The target is a fimbrial biogenesis chaperone from Escherichia coli, or possibly one domain of it.

Target sequence: MQLAIRSRIKFFFRPAHLKLTPNDAYLKVTWHQEEGRIKAVNPTPYYITYNKIAVDQNKHLTPVEHGGMIPPFSSTVFALKGRTAPASKVSWVIVNDYGGYQQGESVLE

Starting nanobody, numbered sequentially along the chain: QVQLQESGGGLVQPGGSLRLSCAASGSISSFLFIGWYRQPPGKQREWVATILKDGSLYYADSVKGRFAISRDNAKNTVYLQMNDLKPEDTAVYYCNAQGVYDNSWGQGTQVTVSS

This is the structural model for those sequences.
């Protein structure tokens, strides 16, 4: 909660006592399909910023309309740019704490 | 909606210990995470500790090494063991459970650390 409000730009500074391991935090996000949108739940104390998010059906990508930041201990709903059948995978590109990009995928439930 | 009830608060001297319990009216194994928050007198509610569905643990810096969160899925209960308590730990402590579509809060239990 308090960390969610403090800063939008974590990429230029990382306090030594924070657990800012991009792989750990991004691996803990859970993704849930809803009609016309997906819900992401961030259970960690870290901000998570997505450059790109898409529902992935055998490499056919249906992107979200707007990416964004998921604050600590919160959820965000992302509207999809098109209709999809139920899917089991979401593909994403995050912005890590150093301003670089990392891509990956997660289970979509 | 699952209901949460905290217990185990009270008056304790500095350096003492308390264990808080958060009892749920239903299964807690399906929640994505469960956490403890506290509201010190005259201040906003602040995060204390979280346990994820997969068992991962997170703590606020102010409580690391002194507090331990745990859970017992069979009893539908989450615990906060608080050791080496300080006057700054005085607050109403709240339990929170977050599912995909539901977010449950308890009513709180008072912890007072005073000489």
């Amino acid at each position: 909660m308090q960390l969610a409000i403090r800063s939008r730009i974590k990429f230029f500074f990382r306090p030594a006592h924070l657990k800012l391991t991009p792989n750990d935090a991004y691996l803990k996000v859970t993704w849930h399909q809803e009609e016309g949108r997906i819900k992401a739940v961030n259970p960690t104390p870290y901000y998570i910023t997505y450059n790109k998010i898409a529902v992935d059906q055998n490499k056919h990508l249906t992107p979200v309309e707007h990416g964004g930041m998921i604050p600590p201990f919160s959820s965000t709903v992302f509207a999809l740019k098109g209709r999809t059948a139920p899917a089991s995978k979401v593909s994403w590109v995050i912005v890590n704490d150093y301003g670089g990009y990392q891509q990956g995928e997660s289970v979509l439930e | 909606q699952v209901q949460l009830q905290e217990s185990g608060g009270g008056l304790v001297q500095p350096g003492g210990s308390l264990r808080l319990s958060c009892a749920a009216s239903g299964s807690i194994s399906s929640f994505l995470f469960i956490g403890w928050y506290r509201q010190p007198p005259g201040k906003q509610r602040e995060w204390v500790a979280t346990i994820l569905k997969d068992g991962s643990l997170y703590y606020a810096d102010s409580v690391k090494g002194r507090f331990a969160i745990s859970r017992d899925n069979a009893k539908n209960t989450v615990y906060l063991q608080m050791n080496d308590l300080k006057p700054e730990d005085t607050a109403v402590y709240y339990c929170n459970a977050q599912g995909v579509y539901d977010n449950s809060w308890g009513q709180g239990t008072q912890v007072t650390v005073s000489s």

The structures here are modeled, so read every effect on binding as a prediction and not a measurement.

Trial 1 changes Q to R at position 98 in the nanobody's CDR3, where the glutamine has no steady contact with the target. This is predicted to weaken binding relative to the starting design, which stays the reference. R98 hydrogen bonds to the backbone of target F73 and rests against S74, but CDR2 residues L52, D54 and S56 all lose their hold on target K28. That loss probably outweighs the gain.

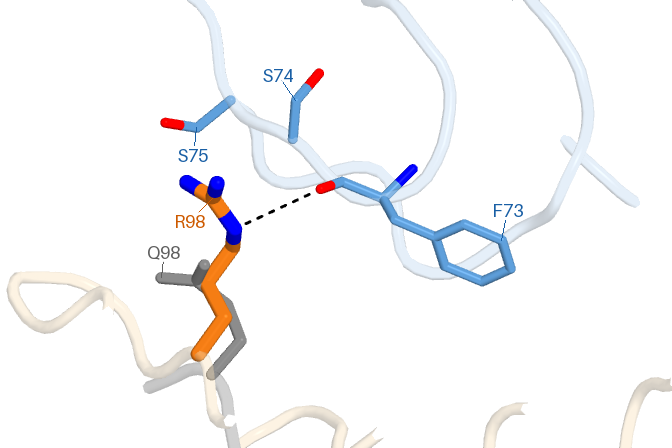
Q to R at position 98 near target F73, S74 and S75, with the old side chain in gray, the new one in orange and target residues in blue. The close-ups each come from a single predicted structure, whose polar contacts are dashed; the discussion ignores those that don't recur across predictions.

Trial 2 tries Y to H at position 101, replacing a CDR3 tyrosine that lies against target E34. The complex is predicted to be destabilized. The histidine only grazes target K39, and the nanobody shifts toward target F73, giving up the salt bridge from its D54 to K28. The smaller ring may be unable to anchor this edge of the interface.

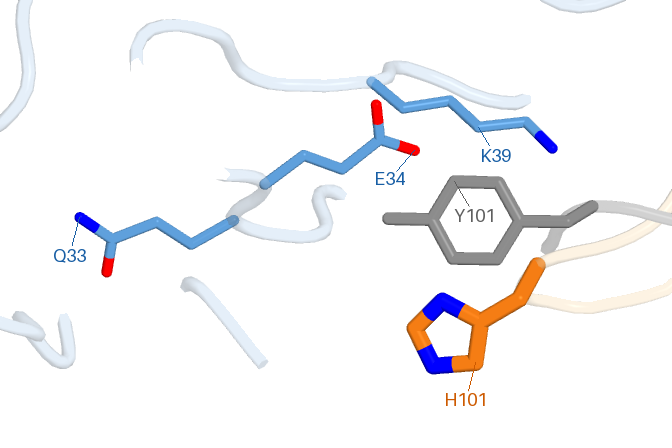
Y to H at position 101, with target Q33, E34 and K39.

Trial 3 is V to H at position 100. This CDR3 valine packs against target H32, and its backbone hydrogen bonds to target K39. Weaker binding is predicted. The histidine still meets target H32, but the backbone bond disappears and the pose moves, pulling nanobody L52 off K28 and P43. A bulkier side chain likely pushes the loop out of position.

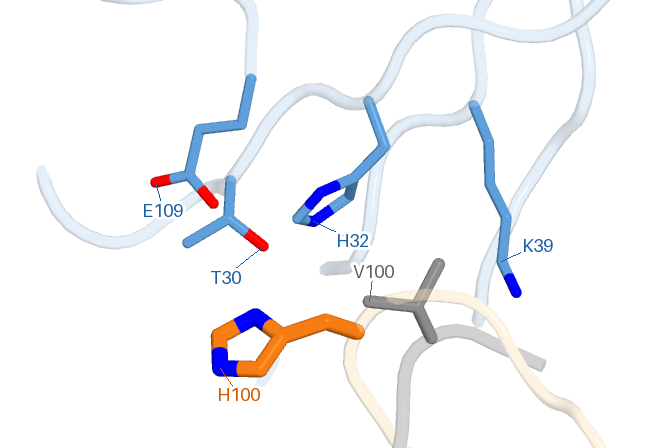
V to H at position 100, with target T30, H32, K39 and E109.

Trial 4 moves to CDR1 with L to H at position 32, where the leucine sits on V41 in a target strand. The substitution is predicted to destabilize the complex severely. The model cannot place this variant reliably, so there are no new contacts to interpret. A rigid, polar ring may fit poorly beside V41.

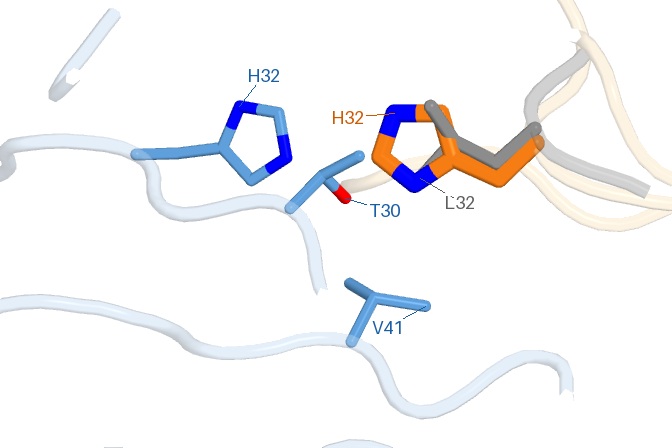
L to H at position 32, overlaid on the reference pose near target T30, H32 and V41.

Trial 5 combines D to G at position 54, Y to D at position 58 and Y to H at position 101. The old residues supply the salt bridge to target K28, packing on P45 and packing on E34, respectively. Together the substitutions are predicted to weaken binding, and the binding mode becomes uncertain. The histidine was already unfavorable alone, so the cost of the two CDR2 changes is unknown.

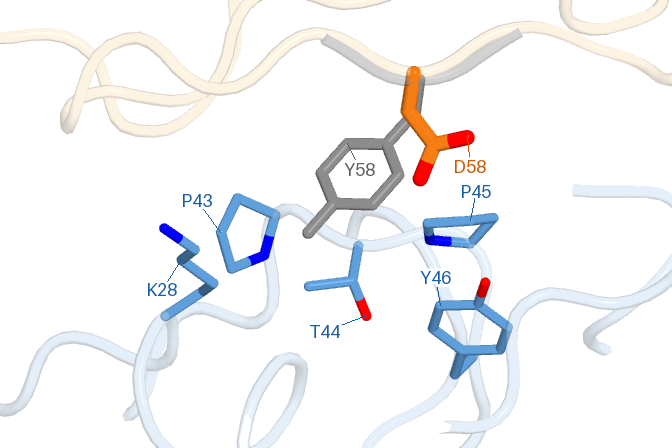
Y to D at position 58, overlaid on the reference pose near target K28, T44, P45 and Y46.

Trial 6 makes F to L at position 33, a CDR1 residue whose ring contacts target P43 and F73. Binding is predicted to weaken sharply, and no dependable pose emerges. Leucine is also hydrophobic, so what matters is probably the broad, flat ring, a shape well suited to packing against proline and phenylalanine.

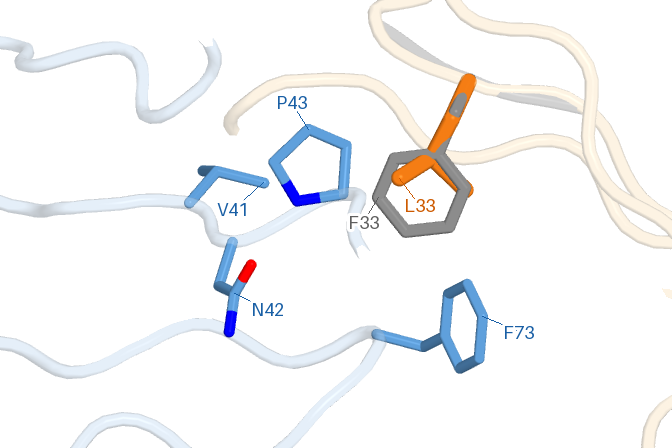
F to L at position 33, overlaid on the reference pose near target V41, P43 and F73.

Trial 7 changes S to T at position 56 in CDR2, where the serine hydrogen bonds to K28 in a target helix. This is predicted to strengthen binding greatly, and the variant becomes the reference. T56 keeps the hydrogen bond and also packs against the lysine. Lysine has a long hydrocarbon stem beneath its charged tip, and threonine's methyl and hydroxyl groups plausibly serve both parts.

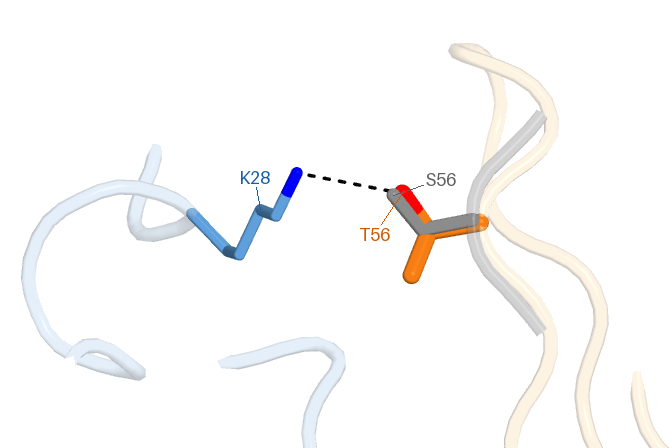
S to T at position 56, beside target K28.

Trial 8 takes T to I at position 56, replacing the threonine that both bonds to and packs against target K28. A large destabilization of the complex is predicted, so T56 stays. Isoleucine makes only glancing contact with the lysine, and as the pose shifts, nanobody L52 loses K28 too. With serine and threonine for comparison, this suggests that the hydroxyl is needed and that extra hydrophobic bulk cannot replace it.

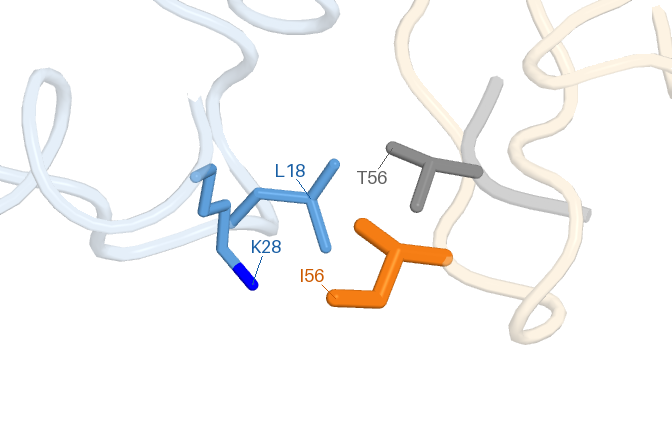
T to I at position 56, with target L18 and K28.

Trial 9 makes F to S at position 33, T to S at position 50 and L to R at position 52. Nanobody F33 touches target P43 and F73, T50 touches F73, and L52 touches K28 and P43. The set is predicted to weaken binding drastically, and the model finds no convincing placement. Lost hydrophobic packing and a positive charge next to K28 are both plausible causes, but they cannot be separated.

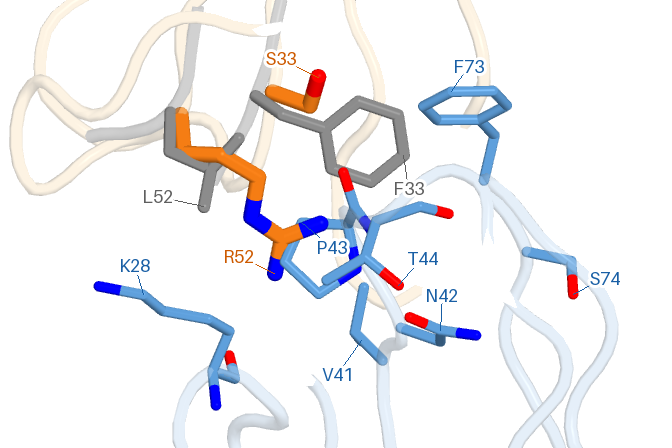
F to S at position 33 and L to R at position 52, overlaid on the reference pose near target K28, P43 and F73.

Trial 10 is L to S at position 32, again replacing the leucine on target V41. It is predicted to stabilize the complex, and S32 joins T56 in the reference. The serine merely brushes target V41 and P43, but in CDR3, Q98 now hydrogen bonds to the backbone of target F73 and Y101 packs against K39. A small residue may give CDR3 room to settle, which the histidine would not have done.

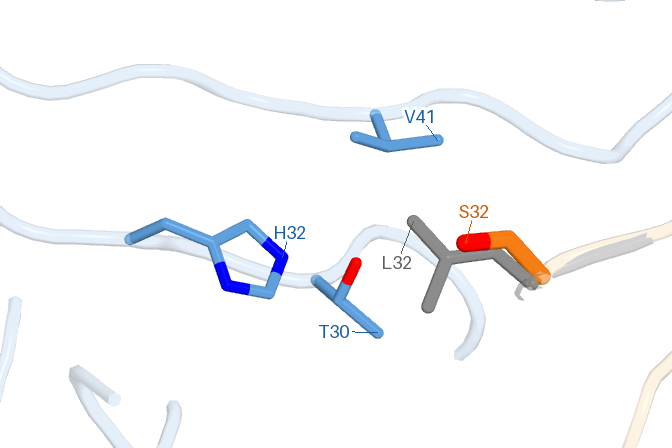
L to S at position 32, with target T30, H32 and V41.

Trial 11 revisits Q to R at position 98, now that the glutamine bonds to the backbone of target F73. Predicted binding is essentially unchanged, and the reference keeps Q98. Arginine makes the same bond and adds contact with target S74, while nanobody Y101 loses K39, perhaps an even trade. Unlike in trial 1, the K28 contacts survive, so the effect of this substitution appears to depend on the rest of the sequence.

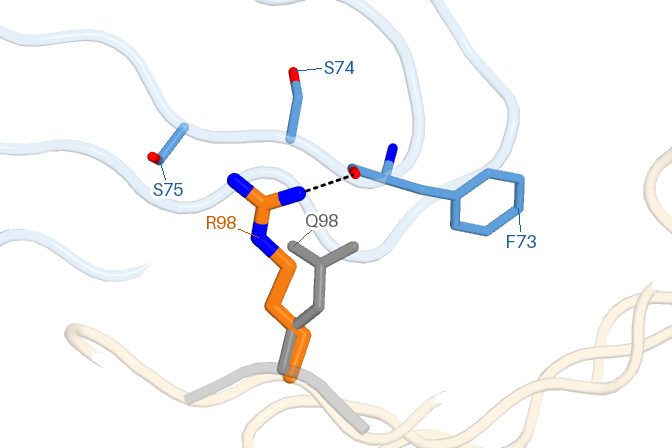
Q to R at position 98, with target F73, S74 and S75.

Trial 12 brings together F to Y at position 33, D to N at position 54 and Y to R at position 58. In the reference, F33 packs against target V41, P43 and F73, D54 pairs with K28, and Y58 covers T44 and P45. These substitutions are predicted to destabilize the complex heavily, leaving no trustworthy pose. Crowding by the hydroxyl at 33, the missing charge at 54 or the missing ring at 58 could each contribute.

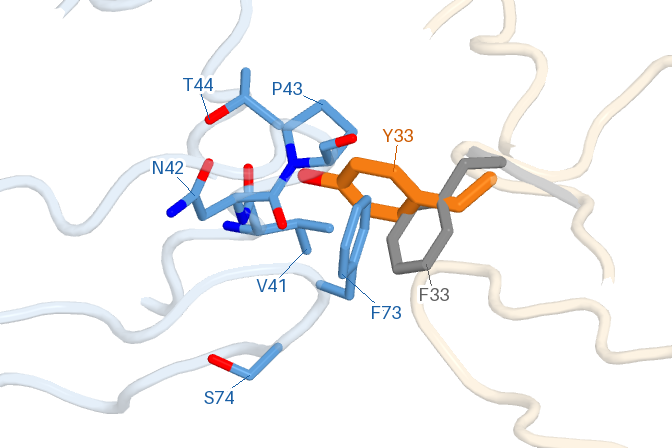
F to Y at position 33, overlaid on the reference pose near target V41, P43 and F73.

Trial 13 changes N to D at position 103, a CDR3 residue with no lasting target contact. The prediction is weaker binding. The aspartate makes no steady contact either, yet the pose shifts and nanobody Q98 loses its bond to target F73. Direct contacts do not explain this, though the new charge might alter how the loop sits.

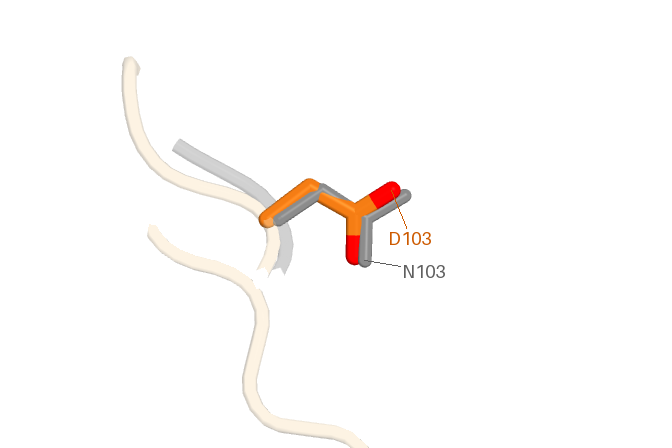
N to D at position 103, with the old binder overlaid on the new pose and no target residue close enough to draw.

Trial 14 combines S to L at position 32, Q to M at position 98 and Y to W at position 101. S32 lightly touches target V41 and P43, Q98 bonds to the F73 backbone, and Y101 hydrogen bonds to E34 while packing on K39. Binding is predicted to weaken substantially. L32 regains V41 and W101 lies against E34 and K39, but the hydrogen bonds from 98 and 101 are gone, as is T56's packing on target K28. Trading polar contacts for hydrophobic bulk may be the problem, though no single substitution can be blamed.

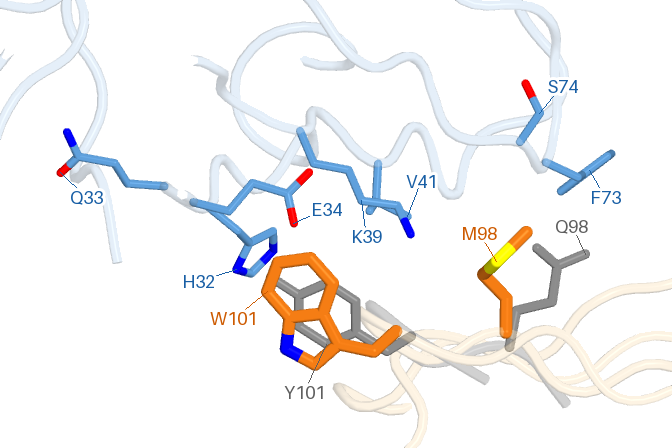
Y to W at position 101 and Q to M at position 98, with target E34, K39, V41 and F73.

Trial 15 makes T to S at position 56, Y to F at position 58 and V to I at position 100. The old residues engage target K28, the T44 and P45 pair, and H32 and K39, respectively. The complex is predicted to be strongly destabilized. In a shifted pose, I100 keeps the valine's contacts, but F58 loses T44 and S56 retains only its hydrogen bond. Undoing trial 7 probably accounts for part of the drop.

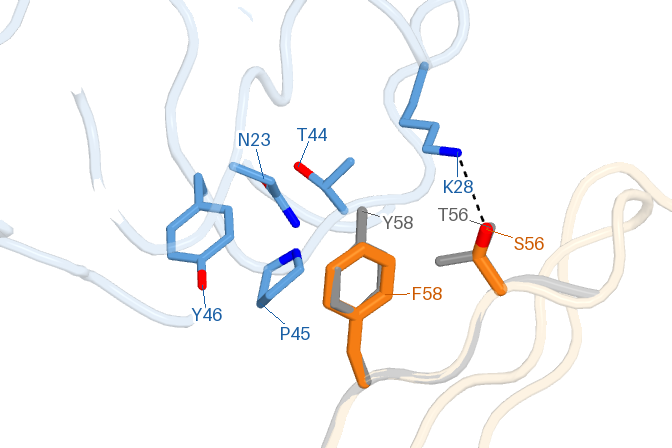
Y to F at position 58 and T to S at position 56, with the old binder overlaid on the new pose near target K28, T44 and P45.

Trial 16 tries L to Y at position 52, V to H at position 100 and Y to Q at position 101. L52 lies against target K28 and P43, while V100 and Y101 hold H32, E34 and K39. Far weaker binding is predicted, and the nanobody's placement is unresolved. Histidine at 100 was unfavorable alone, and disturbing CDR2 and CDR3 together may leave too little to fix the orientation.

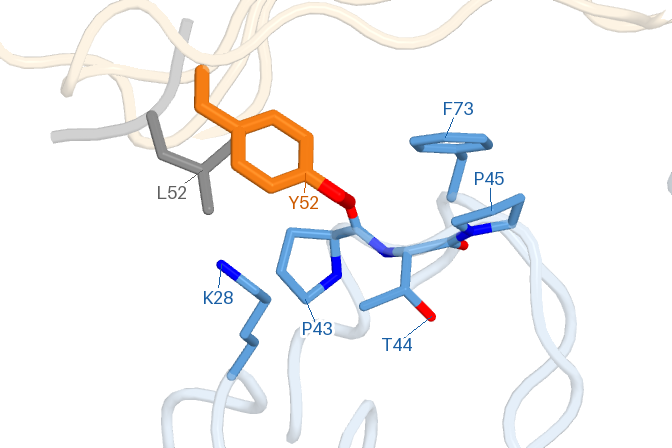
L to Y at position 52, with target K28, P43, P45 and F73.

Trial 17 is F to L at position 31, a CDR1 residue that does not consistently reach the target. This is predicted to leave binding about the same, and the reference keeps F31. Leucine also stays clear of the target, which likely explains the tolerance.

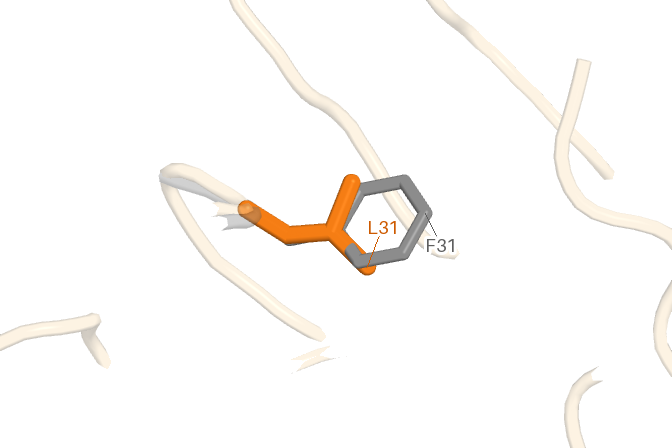
F to L at position 31, with no target residue close enough to draw.

Trial 18 combines F to L at position 31, S to L at position 32 and Q to R at position 98. F31 has no steady contact, S32 skims target V41 and P43, and Q98 bonds to the F73 backbone. The combination is predicted to strengthen binding and becomes the reference. L31 remains off the target, L32 packs on V41 and R98 keeps the backbone bond. Having both contacts at once may help, but they do not fully explain the gain. The changes at 31 and 98 were each neutral in this background, and serine had outperformed leucine at 32, so the credit belongs to the set.

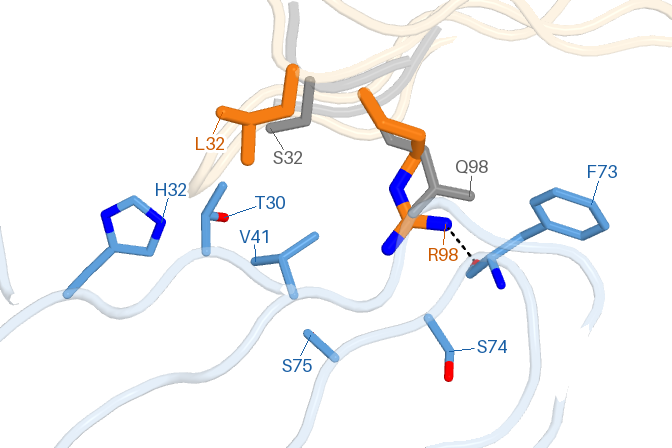
Q to R at position 98 and S to L at position 32, with target H32, V41, F73 and S74.

That design is the best overall, with a confidently modeled interface and much stronger predicted binding than the start. It carries L31, T56 and R98, with position 32 back at its original leucine.

Final nanobody: QVQLQESGGGLVQPGGSLRLSCAASGSISSLLFIGWYRQPPGKQREWVATILKDGTLYYADSVKGRFAISRDNAKNTVYLQMNDLKPEDTAVYYCNARGVYDNSWGQGTQVTVSS

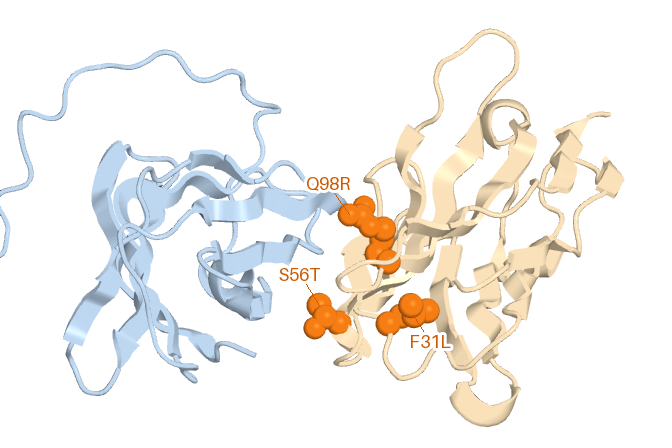
The final complex, with the target in pale blue, the nanobody in pale orange and the side chains that differ from the start as orange spheres.

Against this target, the predictions favor hydrophobic and aromatic cover over P43, P45 and F73. The nanobody supplies it through F33, W47, T50, L52 and Y58, and even leucine is a poor replacement for the ring at 33. They also favor surrounding target K28 with L52 for packing, an acidic D54 for the salt bridge and T56 for both hydrogen bonding and packing. That threonine is the clearest single gain. Framework D61 pairs with target K19 in the final model, though its contribution is untested.

In CDR3, the predictions favor a compact V100 against target H32 with its backbone bonded to K39, a tyrosine at 101 to reach E34, and glutamine or arginine at 98 to donate a hydrogen bond to the F73 backbone. Position 32, beside target V41, takes leucine or serine depending on the rest of the sequence. The predictions argue against histidine at 32, 100 or 101, isoleucine at 56, aspartate at 103, and new contacts that come at the expense of the hold on target K28.